Scientist: The binder covers an exposed beta-strand edge of LptC, a periplasmic lipopolysaccharide export protein from Betaproteobacteria, along with neighbouring loops.

The target sequence is: MQATYRLYPIIAVALLAAASIWLERLTREPDSVAAPSANTAPDFIAEQTRIVGFGKDGRQRYALVAERMTHYPDTDITQVEHPRLEITSGERLLEIRANQGEVSAGGERVDFSGKVEAQREGDPGQVGMTFAAEQLAVWPEEHRAESTVPVRLTQGQTTALANGLRADNLFGTLDLIGQARVNIPRRQGNTP

The starting minibinder, 63 residues long, is: GLHLYDDSMEIDAESIRIDFKNPSLIAKINGEYYFLKLYMDKNGKKFDSEPNEAAIAAMLAAN

The predicted pose of the binder on its target:
Amino acid sequence: MQATYRLYPIIAVALLAAASIWLERLTREPDSVAAPSANTAPDFIAEQTRIVGFGKDGRQRYALVAERMTHYPDTDITQVEHPRLEITSGERLLEIRANQGEVSAGGERVDFSGKVEAQREGDPGQVGMTFAAEQLAVWPEEHRAESTVPVRLTQGQTTALANGLRADNLFGTLDLIGQARVNIPRRQGNTP
Amino acid sequence: GLHLYDDSMEIDAESIRIDFKNPSLIAKINGEYYFLKLYMDKNGKKFDSEPNEAAIAAMLAAN
Repeated sequence: MQATYRLYPIIAVALLAAASIWLERLTREPDSVAAPSANTAPDFIAEQTRIVGFGKDGRQRYALVAERMTHYPDTDITQVEHPRLEITSGERLLEIRANQGEVSAGGERVDFSGKVEAQREGDPGQVGMTFAAEQLAVWPEEHRAESTVPVRLTQGQTTALANGLRADNLFGTLDLIGQARVNIPRRQGNTP
Repeated sequence: GLHLYDDSMEIDAESIRIDFKNPSLIAKINGEYYFLKLYMDKNGKKFDSEPNEAAIAAMLAAN
């Protein structure tokens, strides 16, 4: 009699519903297409700006000033133009300048390149120290720095050269690595 | 090696570690470590260049 009539509409509707669910899932699944497209594009550019870092005690430990900062969200890297990094620990100020820099994800490391110059204030009664190289990596929170290229350091008329450097305690302790040379003037006093 | 000139001293080494707080340095020369302490006497700057194995070992262990 009519047995196929009762099943045929039900089956047809079920197939259409399944197709519609599949189509809806496909169109809705592409809603995850809203995934961030900021892979290589920056999400902000700041000019003549300042980043301030705080220590675990809530005190300002460093400041980074640059002509331009460009942040890339997919890597969390910030490129900086003509950076100046100031690091303070107690009474000492370390200043680092370069043509360019790269701030790592989380801000724990800054890689300086191009005419890198650093200057550390001397203790009372001492002249300050200067550093020059084409590259320097700095960990502001750890007061640590490293260079894998030729370096030149000067304190007064004392000079030091090497093919690399590791510095600790805001340049308070230095490891000059590879063909290290230190030249020290001899005649600073007057009488025997 | 250590080189003395009329107006300066020069230290050439594989590596040199400088400590500005206890003004001193450790130079690695031909695989051996030398502890040098900088001080000023009446004739100018001078190094105490005697090896001090205990001080060197302590400074290297701090690395």

How do they meet?

Colleague: All structures and binding outcomes here are computed predictions, not measurements. The binder's second strand and flanking loops pair through backbone hydrogen bonds with the target from Gly172 to Arg186. Each trial mutates the parent, meaning the best binder so far, and is compared with it.

Scientist: After p.Glu10Val, does the binder bind more or less avidly?

Colleague: Apparently neither; predicted binding looks unchanged, so the parent stays. Glu10, on the pairing strand, forms a salt bridge with target Arg181. Valine gives that up but rests against both Arg181 and target Asn183, which may compensate.

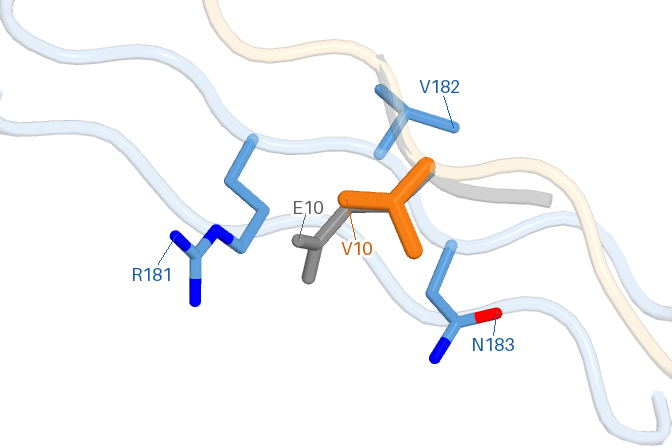
The p.Glu10Val site, with the old side chain gray, the new one orange, and target Arg181, Val182 and Asn183 blue. Only one of the repeated predictions is pictured each time, with dashes for its possible hydrogen bonds; the discussion ignores those that don't recur across predictions.

Scientist: Does the variant with p.Leu4Ala and p.Asn43Asp bind more tightly than the parent?

Colleague: Yes, it is predicted to, and it becomes the parent. In the first strand, Leu4 has no steady target contact, while alanine grazes target Arg186. Loop residue 43 shifts its faint contact from target Thr191 and Pro192 to Arg186, which also gains a backbone hydrogen bond with binder Lys45. Aspartate may suit that arginine's positive charge, but neither mutation can be credited alone.

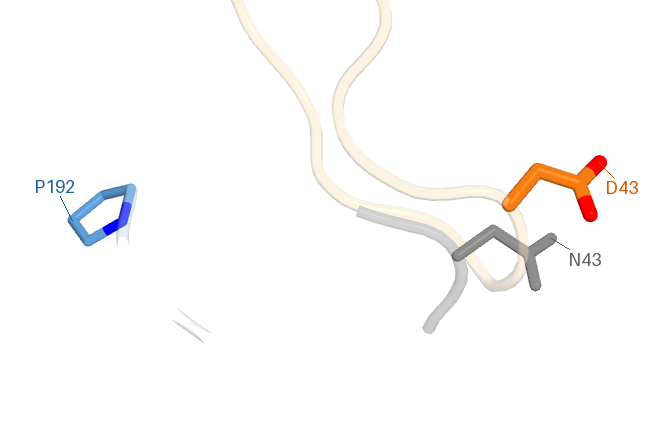
The p.Asn43Asp site, with target Pro192.

Scientist: Does binding get worse or better with p.Ala13Leu?

Colleague: Far worse, the prediction says, so alanine stays. Ala13, in the pairing strand, bonds backbone to backbone with target Ala180. With leucine, the binder cannot be placed reliably. The larger side chain may keep the strands apart, though there are no trustworthy new contacts to confirm that.

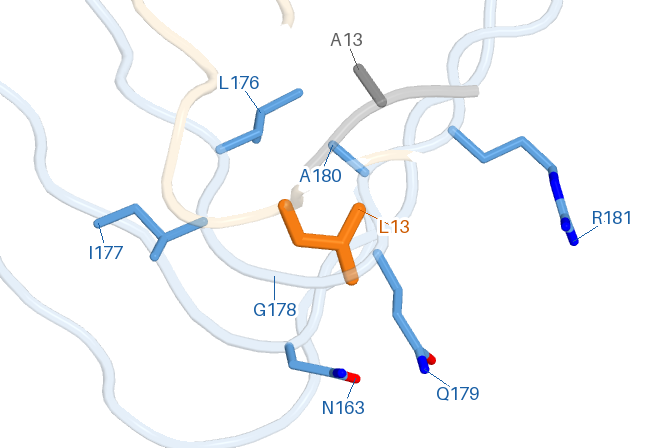
The p.Ala13Leu variant laid onto the parent's pose, with target residues including Leu176, Gly178 and Ala180.

Scientist: Does p.Glu10Tyr reduce the binder's affinity?

Colleague: No, it leaves predicted affinity about as is, and the parent stands. Like valine, tyrosine lies against target Arg181 and Asn183. Both binder positions 10 and 12 lose their salt bridges to Arg181, suggesting that those charge pairs are dispensable or that packing replaces them.

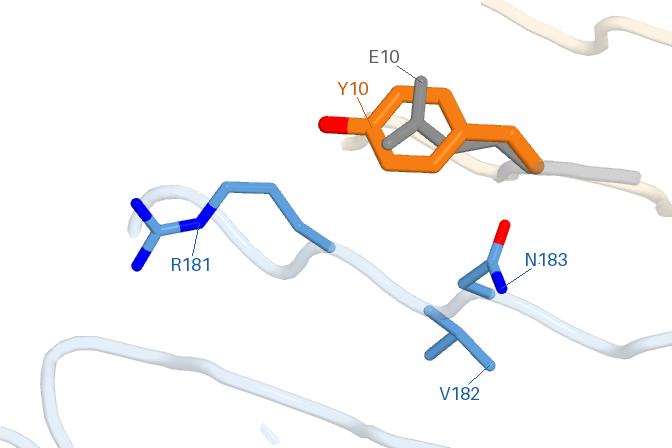
The p.Glu10Tyr site, with target Arg181, Val182 and Asn183.

Scientist: Would you expect p.Ile18Leu with p.Phe47Thr to help the binder engage?

Colleague: No, they are expected to hinder it, and neither is kept. Strand residue 18 retains its backbone pairing with target Leu174 and adds side-chain contact there. But loop residue Phe47 leans on target Ile184, whereas the small, polar threonine finds no lasting partner. Binder Tyr5, Met9 and Lys45 also lose contacts with target Arg186. Removing the ring probably loosens this end, though the trial doesn't separate the mutations.

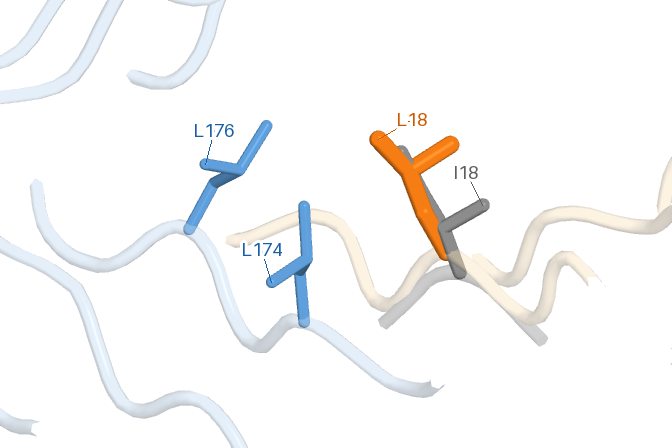
The p.Ile18Leu site, with target Leu174 and Leu176.

Scientist: After p.Lys45Leu, is binding more or less avid?

Colleague: Far more avid in the prediction, making this the new parent. Lys45, in a loop, lies against target Ile184 and has a backbone hydrogen bond with Arg186. Leu45 instead bonds through its backbone to target Gln155 and Thr158. Binder Lys42 now pairs with the backbone of target Val127, binder Tyr39 meets target Arg187, and target Arg186 gains a hydrogen bond with binder Asp6 while losing its packing with Met9. The loop seems to resettle across more of the target, so the benefit may be largely indirect.

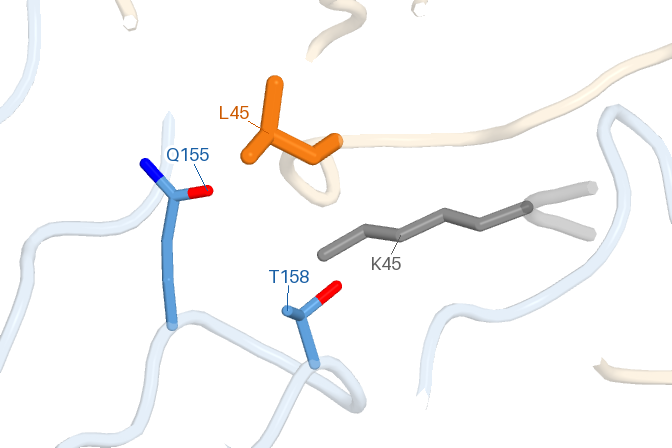
The p.Lys45Leu site, with the old binder laid onto the new pose beside target Gln155 and Thr158.

Scientist: Does the variant with p.Met9Ser and p.Asp41Tyr bind more tightly?

Colleague: No; modelled binding is weaker, so both are dropped. Strand residue 9 keeps its backbone pairing with target Ile184. Loop residue Asp41 only brushes target Gln126, while tyrosine packs against and hydrogen-bonds to target Arg187, which loses its contact with binder Tyr39. One tyrosine may simply displace the other, or serine may support the strand less well than methionine.

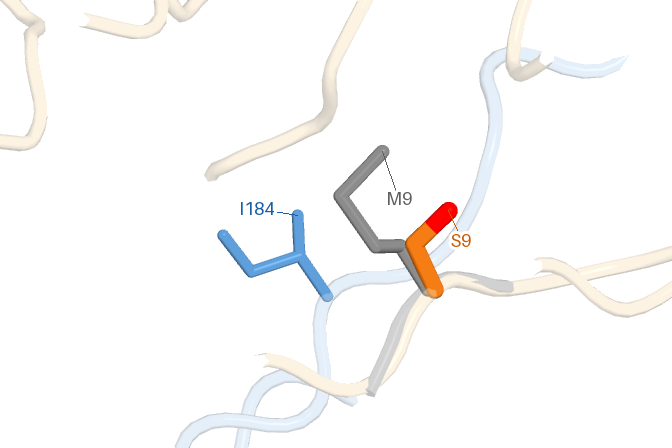
The p.Met9Ser site, with target Ile184.

Scientist: Is binding worse or better with p.Lys21Glu?

Colleague: Most likely neither, by the prediction, and the parent stays. This loop lysine skims target Gly172, while glutamate forms a salt bridge with target Arg92. Pairing charges costs them some hydration, which may cancel the gain.

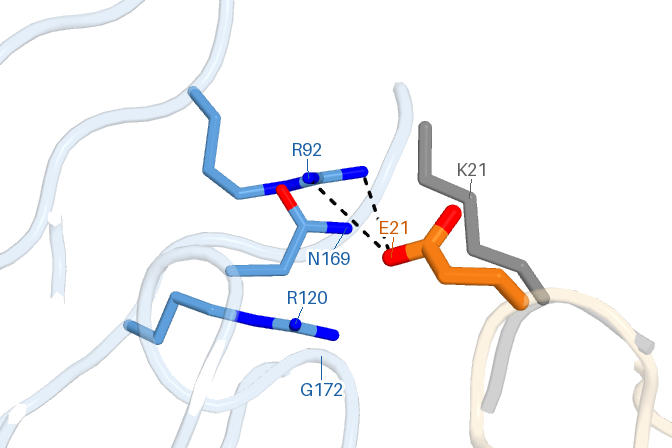
The p.Lys21Glu site, with target Arg92, Arg120, Asn169 and Gly172.

Scientist: Do p.Ile16Phe and p.Leu25Val together reduce affinity?

Colleague: Yes, predicted affinity falls sharply, and neither carries forward. Like isoleucine, Phe16 in the pairing strand bonds to the backbone of target Leu176 and nestles against Leu176, Ala180 and Val182. In the third strand, Leu25 lightly touches target Val182 and Ile184, while valine has no steady contact. Those small differences don't explain so large a drop. The ring may fit this hydrophobic patch poorly, or the shorter valine may leave a gap.

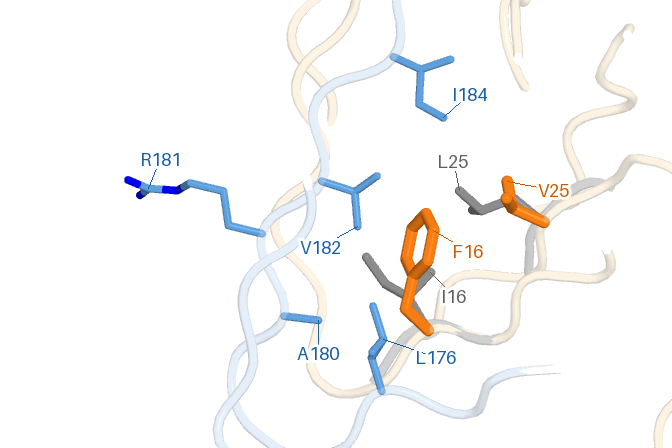
The p.Ile16Phe and p.Leu25Val sites, with target Leu176, Ala180, Arg181, Val182 and Ile184.

Scientist: Would you expect p.Asp7Asn with p.Glu10Phe to help engagement?

Colleague: No, computed engagement seems unaffected, so the parent remains. Loop residue 7 pairs with target Arg186 through its backbone, which asparagine supplies equally well. Phe10 still rests on target Arg181, and the salt bridges from binder positions 10 and 12 again vanish without apparent cost.

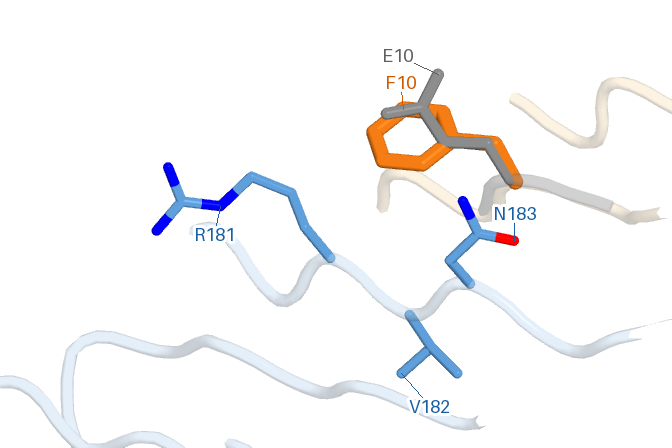
The p.Glu10Phe site, with target Arg181, Val182 and Asn183.

Scientist: After p.Pro51Asp, does the binder hold on more or less avidly?

Colleague: More avidly, the prediction suggests, and this becomes the parent. Position 51 is in the binder's helix, and neither residue steadily contacts the target. Binder Asp48 even loses a salt bridge to target Arg187, so the contacts don't explain the gain. Replacing the rigid proline might let the helix settle differently.

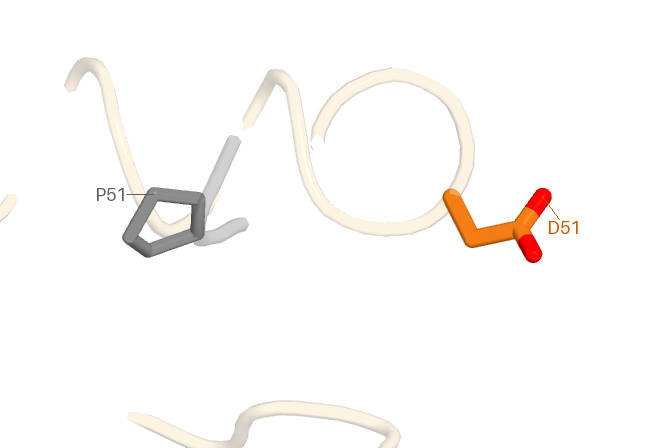
The p.Pro51Asp site, with the old binder laid onto the new pose and no target residue near enough to draw.

Scientist: Does the p.Met9Ile variant bind more tightly than that parent?

Colleague: No, predicted binding is essentially unchanged, and methionine stays. Either residue pairs with the backbone of target Ile184, so one hydrophobic side chain seems able to stand in for the other in this strand.

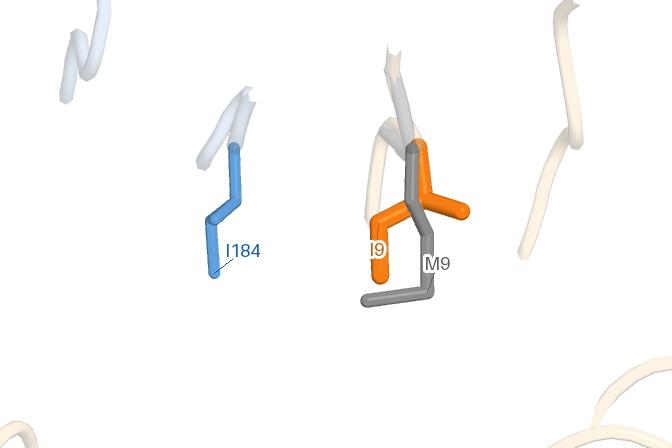
The p.Met9Ile site, with target Ile184.

Scientist: Does binding get worse or better with p.Ser49Ala?

Colleague: Most likely neither, as modelled, so serine is retained. Ser49, in the helix, hydrogen-bonds to target Arg186, while alanine lacks the hydroxyl and merely grazes it. That bond apparently adds little, perhaps because the binder's backbone already holds this arginine.

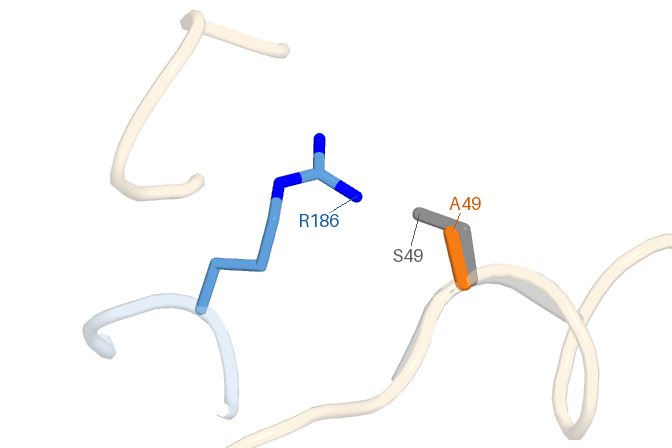
The p.Ser49Ala site, with target Arg186.

Scientist: Do p.Met40Gln and p.Lys42Gln reduce affinity?

Colleague: No, computed affinity is about the same, and the parent stands. In the loop, Met40's packing against target Gln155 dwindles to light contact with Gln126 and Gln155. Residue 42 keeps its backbone pairing with target Val127, and binder Asp48 regains its salt bridge to target Arg187, possibly offsetting the lost packing.

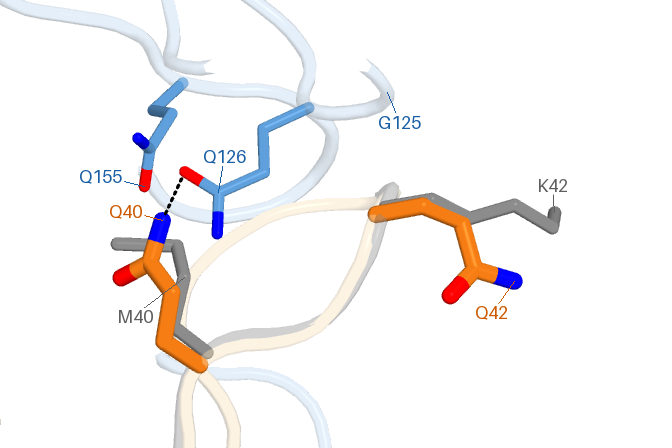
The p.Met40Gln and p.Lys42Gln sites, with target Gly125, Gln126 and Gln155.

Scientist: Should p.Asp43Ser help the binder engage?

Colleague: No, predicted engagement seems unaffected, and aspartate stays. Both loop residues only skirt target Val127, Gln155, Gly156 and Gln157. In this parent, at least, a negative charge there appears unnecessary.

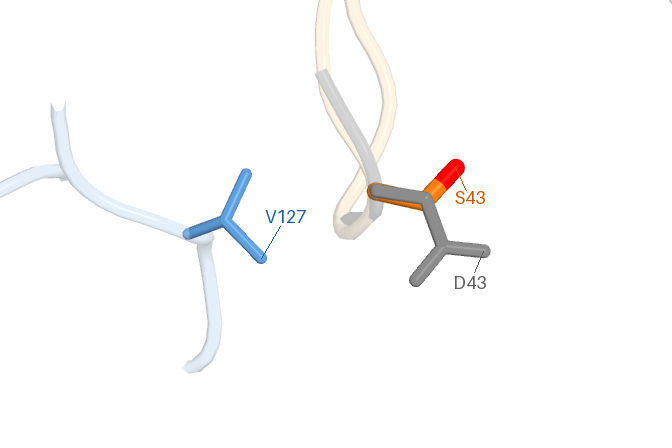
The p.Asp43Ser site, with target Val127.

Scientist: After p.Ser8Glu, is binding more or less avid?

Colleague: Apparently neither in the prediction, so the parent is unchanged. Either strand residue makes only glancing contact with the target from Asn183 to Arg186. Binder Glu10 gains packing and a hydrogen bond with target Asn183, without evident benefit.

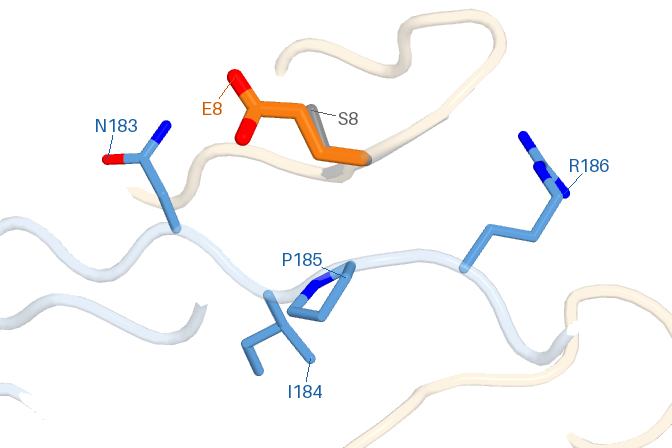
The p.Ser8Glu site, with target Asn183, Ile184, Pro185 and Arg186.

Scientist: Which design ranks best overall?

Colleague: The one carrying p.Leu4Ala, p.Asn43Asp, p.Lys45Leu and p.Pro51Asp. It is predicted to bind far better than the start, with a confidently modelled interface.

Its sequence is: GLHAYDDSMEIDAESIRIDFKNPSLIAKINGEYYFLKLYMDKDGLKFDSEDNEAAIAAMLAAN

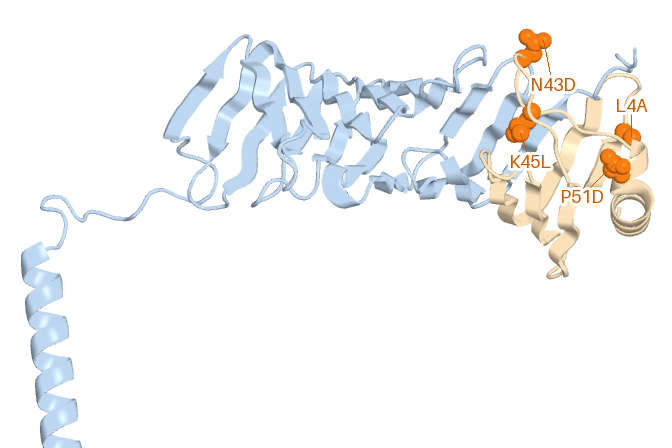
The whole final complex, with the target pale blue, the binder pale orange and side chains that differ from the start as orange spheres.

Scientist: So what does this target want from a binder?

Colleague: The predictions favor backbone pairing along the target's edge, supported by hydrophobic side chains. Binder Ile16, Ile18 and Leu25 gather around target Val182, Phe20 covers target Met129 and Leu174, and Leu38 and the aromatic Phe47 meet target Ile184. They also favor leucine over lysine at binder position 45, with its loop reaching target Val127, Gln155 and Thr158, and aspartate over proline at binder position 51.

Binder position 10 accepts charged, branched or aromatic side chains, and extra salt bridges seem to offer little. The predictions favor keeping position 13 small and avoiding leucine there. They also disfavor p.Ile16Phe with p.Leu25Val, p.Ile18Leu with p.Phe47Thr, and p.Met9Ser with p.Asp41Tyr, though each of those warnings applies to the pair.